# Side-chain replacements in a minibinder against a Streptomyces DUF4097 protein

The target, a DUF4097 domain-containing protein from Streptomyces (possibly one domain of it): MPTFDTAKPVYASVILEVGTVRITASDRADTVVDVRPSTESRPADVRAAERTLVEYANGRLLVKGPKERSLFGRGSSVDVEIALPEGSHIDVTTSVADFGAAGRVGECEVKTSAGDVRVEWAGSARLHTGHGQVVVDRAEGPVDVTTASGGVQLGEIGGAAVIKNSNGPTEVGEVVGDLRVQASNGTITVGRALSDVSIRTANGAVEVGEVVRGGVVLETGIGRIDIGVREGTAAWLDVRTKAGTVRQALGTSEGPGDSGETVQVRGRTGAGDIVIHRV

The starting minibinder, 91 residues long: GKKIVSYTDDDGNKIEVEFDENGDVEKLKVDRKSGTREYKAEDEEDYFDDEAQDVEQEYMWALHFANDKGDEQALQGILRDMLRYFNKNIN

Backbone model:
């Protein structure tokens, strides 16, 4: 197992075709890389693990698996585990791999064509999987997620969030910065959004538990829209459904309450109800 | 037994993958108005020269991965993306 002295956060780059990548960030002054065949009894996996390059210089770690060319093979599969200092930056490119990062990382960029991507805590994240789930529990700054199909689950995002998820559910717990979501099919659920919101989908319900201020644009072709407006926030509404009803339960308000906040809500659905309520 | 999964687009173009009893891809068939292309695992040496692209290999890996997980929605999505790739890039 290669081990390097790393008193400061590092930049870790992993390039792997098939396998898994696990990052563990902790309070440590060294970096340990463990490269293993995904299946010990498969000679192709053993050879791929043996041919995986591990290099460290000038604060940069490179882990690079071998390339293969086979149309029908499963690919030689390699499991990469890296333990590194908190705040280290992560750059991972795979074809087919599950990715997981535990602990606090800095900038986290992951691109794979298939596989799940899970990040416990990042400074910022740019995550792309073609087919698979993307989960971010916490981010201090911006998060950018793209998937063609799979679930997206963001917990607590301290910056802006941009999500493109063509097929599958999208869930966001809380976002402090601006939120933009674009989808085609699937329910979009947001717990709390503290700034501007732009959500567009063709098919699926759009639910936003609480908005506080700024401009909020919610559009779906087919599906209901349900939005909660924080108590005390004055709301300006421009909502329309082509086939369905609009129910507004905000009460009467002649201006911002104690908070002084205002929100402008534009909602559109082609088919489905629009519900606006206080929270 | 063998497992066959297919996707057909709005224009009637079809892509089909066949998995053997071990879950390995045995055959890929792309049936379009322009013609049919069929790729068989038993003929892999014939494709090894320069006809396969990194992108095609990546799709095949993704099909194995999704099939091993039993993720039928992913299988459909991968086949749809593969057919789109063929429509744009392969005669």
């Amino acid at each position: 197992m290669p081990t390097f002295d790393t008193a400061k956060p590092v930049y870790a780059s992993v390039i792997l075709e098939v396998g898994t990548v696990r990052i563990t960030a902790s309070d440590r002054a060294d970096t340990v890389v463990d490269v293993r065949p995904s299946t010990e009894s498969r000679p192709a996996d053993v050879r791929a693990a043996e041919r995986t390059l591990v290099e460290y210089a000038n604060g940069r770690l490179l882990v690079k698996g071998p390339k293969e060319r086979s149309l029908f093979g499963r690919g030689s599969s390699v499991d990469v585990e890296i333990a590194l200092p908190e705040g280290s930056h992560i750059d991972v490119t795979t074809s087919v791999a599950d990715f997981g990062a535990a602990g606090r990382v800095g900038e986290c960029e992951v691109k794979t064509s298939a596989g799940d991507v899970r990040v416990e805590w990042a400074g910022s994240a740019r995550l792309h999987t073609g087919h698979g789930q993307v989960v971010v529990d916490r981010a201090e700054g911006p998060v950018d997620v793209t998937t063609a199909s799979g679930g997206v689950q963001l917990g607590e995002i301290g910056g802006a969030a941009v999500i493109k998820n063509s097929n599958g559910p999208t869930e966001v717990g809380e976002v402090v910065g601006d939120l933009r979501v674009q989808a085609s099919n699937g329910t979009i659920t947001v717990g709390r959004a503290l700034s501007d919101v732009s959500i567009r989908t063709a098919n699926g319900a759009v639910e936003v538990g609480e908005v506080v201020r700024g401009g909020v644009v919610l559009e779906t072709g087919i599906g209901r829209i349900d939005i909660g407006v924080r108590e005390g926030t004055a709301a300006w509404l421009d909502v329309r459904t082509k086939a369905g009803t609009v129910r507004q339960a905000l009460g009467t308000s002649e201006g911002p309450g104690d908070s002084g906040e205002t929100v402008q809500v534009r909602g559109r659905t082609g088919a489905g109800d629009i519900v606006i309520h206080r929270v | 037994g063998k497992k066959i999964v297919s996707y057909t687009d709005d224009d009637g173009n079809k892509i089909e993958v066949e998995f053997d009893e071990n879950g390995d891809v045995e055959k890929l068939k792309v049936d379009r108005k322009s013609g049919t292309r069929e790729y068989k695992a038993e003929d892999e040496e014939d494709y090894f020269d320069d006809e396969a692209q990194d992108v095609e290999q990546e799709y095949m890996w993704a099909l194995h991965f999704a099939n091993d997980k039993g993720d039928e929605q992913a299988l459909q999505g991968i086949l749809r993306d593969m057919l789109r790739y063929f429509n744009k890039n392969i005669n």

All structures and binding effects described here are computed, and none has been measured.

The site consists mostly of target loops. The stretch from E68 to G75 presents two hydrophobic side chains, L71 and F72, between the basic R69 and R74. Beside it lies a patch of small residues (S95, V96, S113, A114 and G115), bordered by the acidic D98 and D116, with H131 farther along.

In the starting model, the binder's helix 1 supplies the central contacts through Q57, E58, M60, W61 and F65. Binder loops help surround target F72 and R74, while helix 2 reaches target H131. Each candidate is built on and compared with the baseline, meaning the best design so far.

## Y39→F/K40→L

This pair of replacements in the binder's strand 4 is predicted to be neutral. Binder Y39 rests against target F72, and phenylalanine does the same, which suggests that this contact needs no hydroxyl. Position 40 only grazes F72, whether it is lysine or leucine.

Elsewhere, binder D50 gains a salt bridge to target R69, while binder F48 leaves target R69 and S70, and binder W61 loses its hydrogen bond to the target G73 backbone. These shifts may offset one another. Neither replacement is kept.

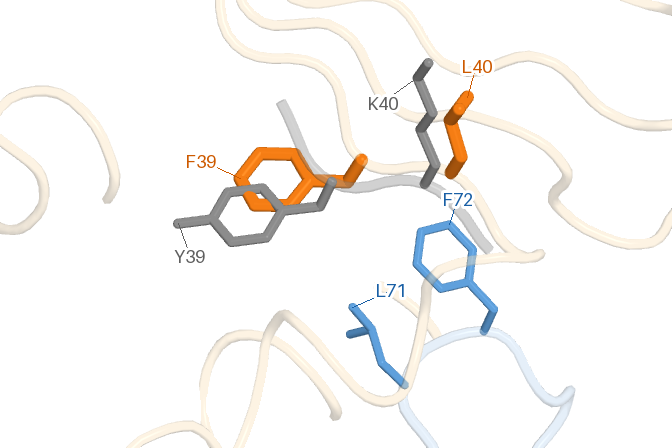
Y39→F/K40→L beside target L71 and F72, with old side chains in gray, new ones in orange and target residues in blue. These views use one predicted model apiece and draw its polar contacts as dashes; the text goes by what most predictions agree on, which may be fewer bonds.

## I78→V

Shortening this helix 2 residue leaves the ranking about where it was. Valine is one carbon smaller than isoleucine but still branched and hydrophobic, and it still meets target H131. Binder Q57, E58 and F65 each lose some packing, at no evident cost. The baseline keeps I78.

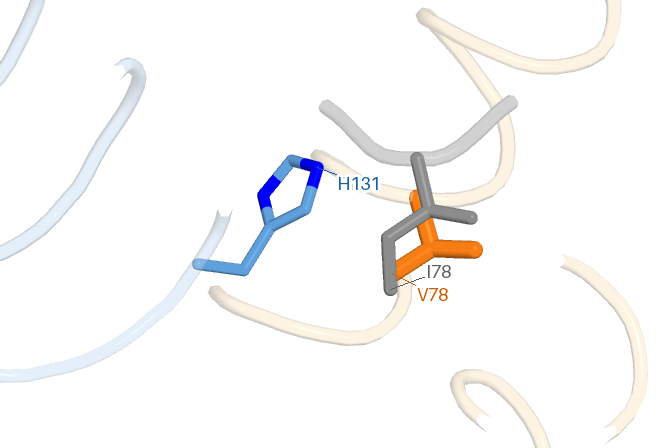
I78→V next to target H131.

## E44→D

The candidate scores level with the baseline. From a binder loop, E44 hydrogen-bonds to target S70 and to the backbone of L71 and F72. Aspartate makes the same bonds despite its shorter reach, which probably explains the tolerance. It gives up packing against S70, while binder D24 adds packing against target R74. E44 stays.

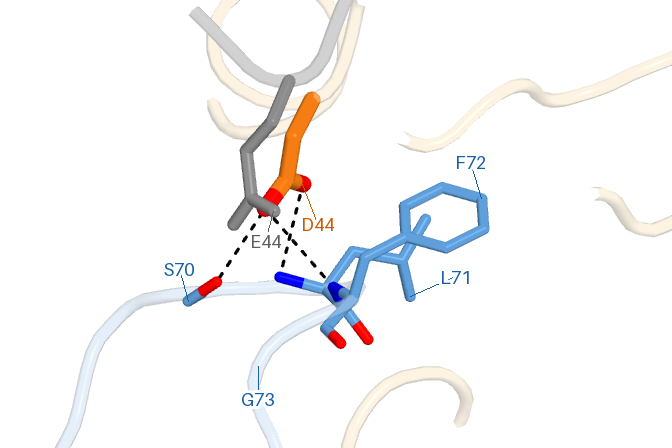
E44→D at the target loop containing S70, L71, F72 and G73.

## F65→Y

Here the predicted effect is positive. On binder helix 1, F65 lies against target V96, A114 and G115. Tyrosine preserves those contacts and also reaches target D98, packing against it and forming a hydrogen bond.

The likely reason is that tyrosine suits both parts of this patch: its ring covers the small nonpolar residues, and its hydroxyl can donate a hydrogen bond to the carboxylate at the edge. Y65 joins the baseline.

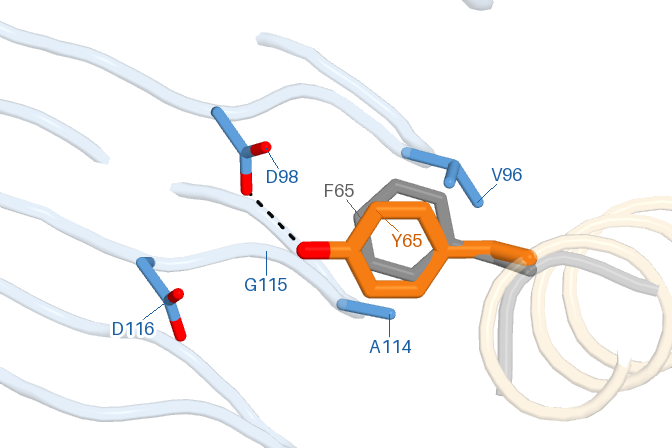
F65→Y among target V96, D98, A114, G115 and D116.

## I78→R

With arginine at this helix 2 position, the design ranks worse. The new side chain still contacts target H131 and even adds a hydrogen bond to the target S113 backbone, so the contacts alone do not explain the loss.

Since valine is tolerated here, one possibility is that the position prefers a compact hydrophobic group, and that stripping water from a long, charged side chain costs more than the bond returns. I78 is retained.

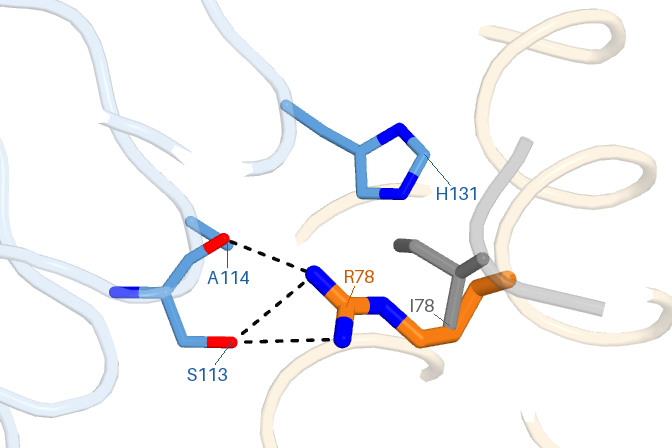
I78→R near target S113, A114 and H131.

## E56→I

This replacement on helix 1 brings a predicted gain. Glutamate hardly reaches target L71, whereas isoleucine packs against it. Binder Q57 also comes into contact with L71, and binder W61 gains a hydrogen bond to the target S70 backbone. In exchange, binder Y39 leaves target F72, and binder E44 loses its hold on target S70.

An exposed leucine is better covered by a hydrocarbon than by a carboxylate, which plausibly accounts for the result, although the surrounding shifts may contribute. I56 is carried forward with Y65.

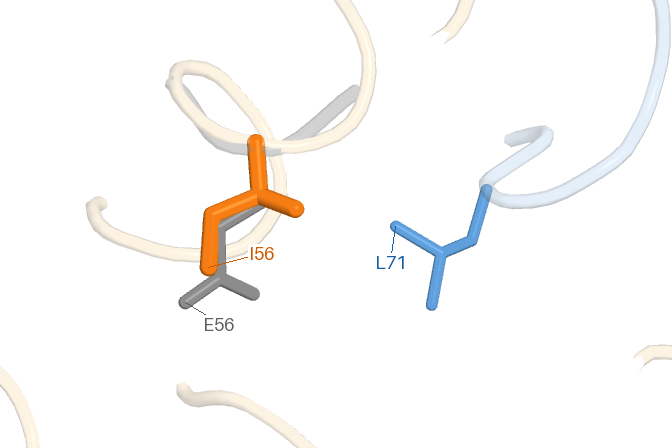
E56→I alongside target L71.

## K69→R

Exchanging one basic residue for another on helix 1 makes no appreciable difference to the ranking. Both form a salt bridge with target D116, so either seems able to supply the charge. Binder Y65 gains a hydrogen bond to the D116 backbone, while binder W61 loses its bond to the target S70 backbone. The baseline is unchanged.

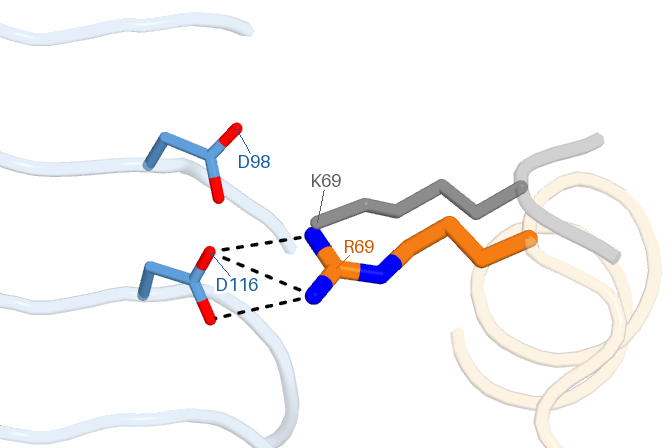
K69→R with target D98 and D116.

## D50→A/I78→A

The double alanine candidate scores below the baseline. In the baseline, D50 on binder helix 1 forms a salt bridge with target R69, and I78 on helix 2 leans on target H131. Each alanine is too short to do more than brush its partner, and a new contact between binder Q73 and target S149 evidently does not compensate.

The loss could come from the missing charge pair, the missing packing or both, because neither alanine is tested alone. Both are discarded.

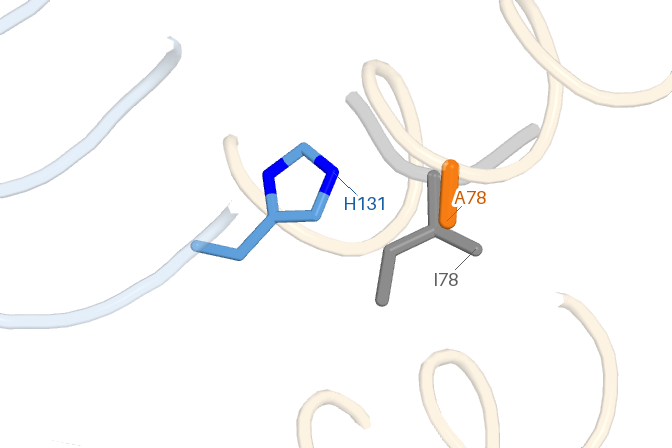
I78→A, one of the two replacements, beside target H131.

## V25→I

The predicted effect of this loop replacement is neutral. Valine already sits against target F72, and isoleucine keeps that contact without finding another partner. The extra carbon appears to fit but add little, so V25 remains.

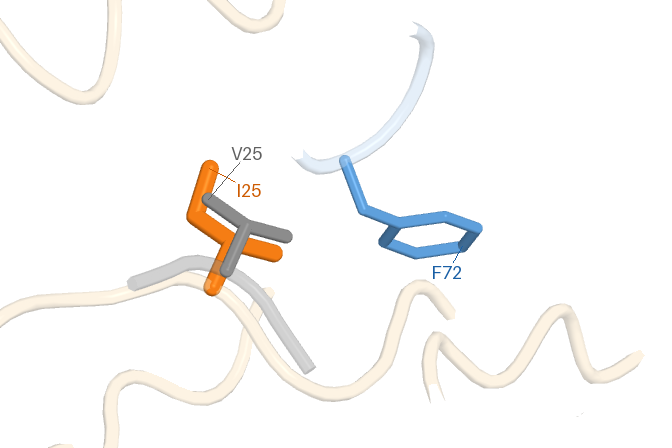
V25→I next to target F72.

## V25→N

A polar residue at the same position also ranks about even with the baseline. Asparagine trades the packing against target F72 for a hydrogen bond to the target G73 backbone. The backbones of binder N22 and G23 lose their bonds to target R74, binder Q53 leaves target L71, and the backbone of binder F48 gains a bond to target R69.

An unchanged ranking can thus conceal a different set of contacts, perhaps with gains and losses in balance. The replacement is not adopted.

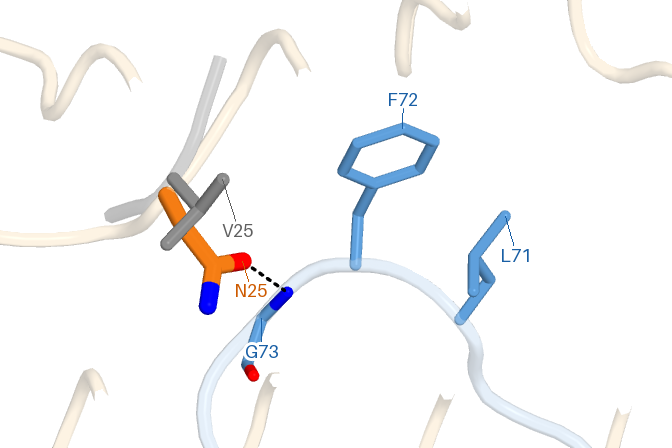
V25→N near target L71, F72 and G73.

## N22→D

Neither a gain nor a loss is predicted. This binder loop residue bonds to target R74 through its backbone, and aspartate does likewise. An acid near an arginine might look attractive, but no salt bridge appears in the model. The baseline keeps N22.

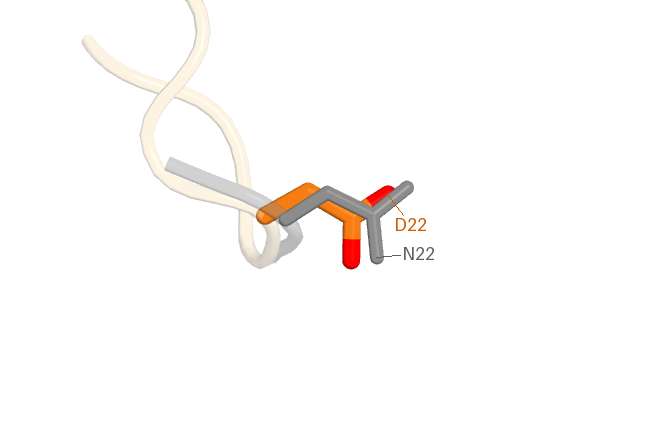
N22→D, with no target residue close enough to be drawn.

## G77→H

This candidate scores about the same as the baseline. Glycine on helix 2 makes only glancing contact with target H131. Histidine reaches target S149 and N167 and hydrogen-bonds to S149, while binder Y65 adds a bond to the target D116 backbone.

The added contacts do not explain the flat result, though polar contacts at a rim may do little more than replace water. G77 stays.

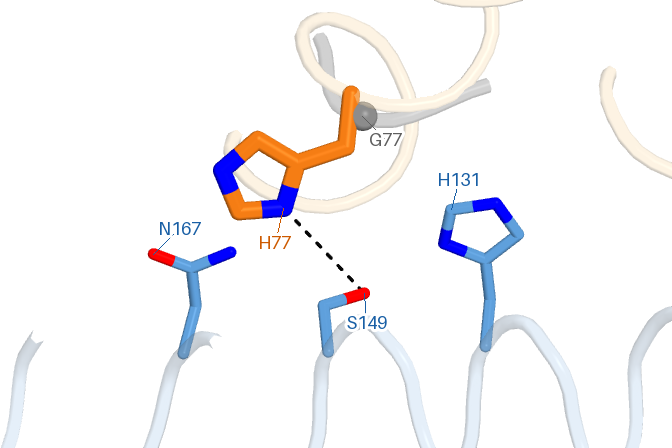
G77→H with target H131, S149 and N167.

## H64→S/A74→T

Together, these replacements are predicted to be neutral. On binder helix 1, serine still touches target R74, as histidine does. On helix 2, threonine takes over alanine's contact with target H131.

Among the surrounding changes, binder K69 gains a salt bridge to target D98, binder D54 loses one to target K67, and binder G23 and W61 lose hydrogen bonds to the target loop. The two replacements may be individually harmless or may cancel, and neither is kept.

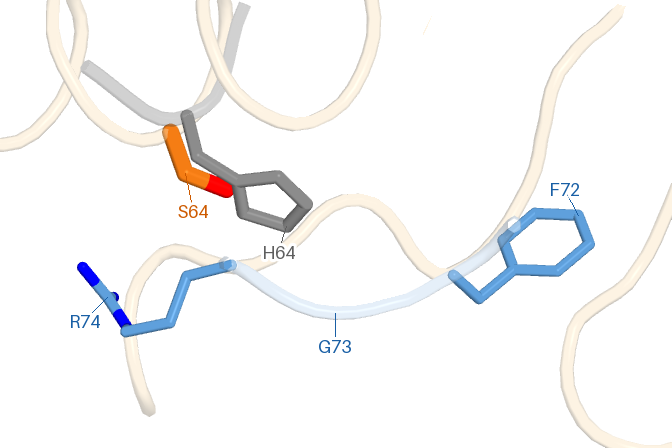
H64→S, one of the two replacements, beside target F72, G73 and R74.

## K69→R/A74→M

This combination ranks better and becomes the baseline. Binder R69 maintains the salt bridge to target D116, and binder M74 lies against target H131, as alanine does. Binder W61 again loses its bond to the target S70 backbone.

Because K69→R alone is neutral on the same baseline, the gain points to methionine, either by itself or in concert with arginine. Its long, flexible side chain may cover the histidine ring more fully. That is an inference, since it acquires no new partner.

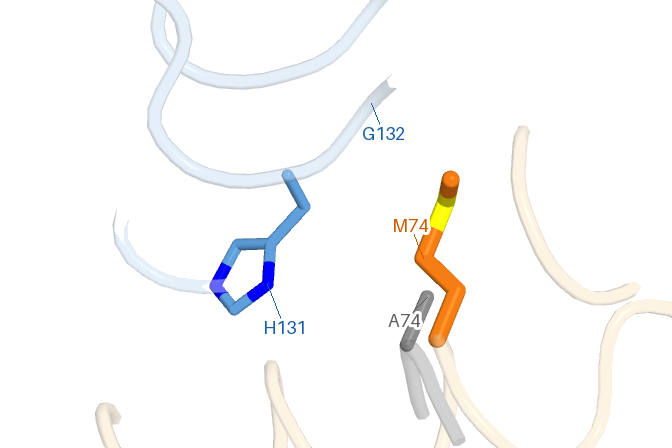
A74→M, one of the two replacements, near target H131 and G132.

## The resulting design

The best design overall carries E56→I/F65→Y/K69→R/A74→M: GKKIVSYTDDDGNKIEVEFDENGDVEKLKVDRKSGTREYKAEDEEDYFDDEAQDVIQEYMWALHYANDRGDEQMLQGILRDMLRYFNKNIN

It ranks far better than the start in predicted binding, and its interface is modelled with confidence.

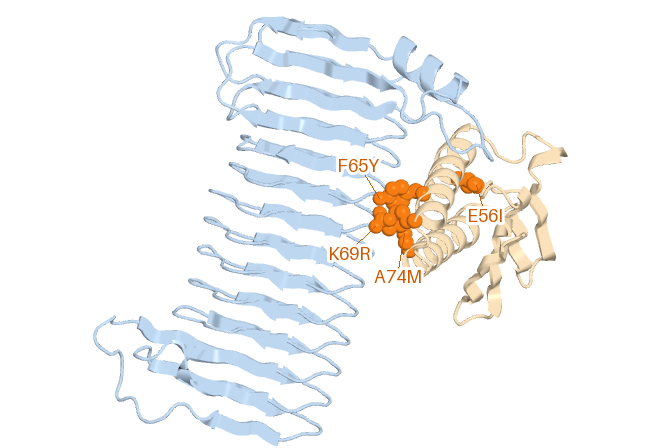
The final complex, with the target in pale blue, the binder in pale orange and side chains that differ from the start as orange spheres.

## What this target wants from a binder

The predictions favor hydrophobic cover for target L71 and F72, supplied by binder I56 and M60 with help from V25, A41 and F48. At binder position 65 they favor tyrosine, whose ring covers target V96 and G115 while its hydroxyl reaches D98. Binder W61 spans the middle of the site, and Q57 and E58 supply hydrogen bonds. These three are never varied, so their importance is inferred from contacts alone.

Around this center, the models pair opposite charges: binder D24 and D68 with target R74, binder D50 with target R69, and a lysine or arginine at binder position 69 with target D116. Against target H131 they favor nonpolar bulk, with methionine at binder position 74 and isoleucine or valine at 78, alongside a hydrogen bond from binder D81.

The changes to avoid are arginine at binder position 78 and trimming D50 and I78 to alanine together. The replacements tried at binder positions 22, 25, 44 and 77 are tolerated but bring no predicted gain.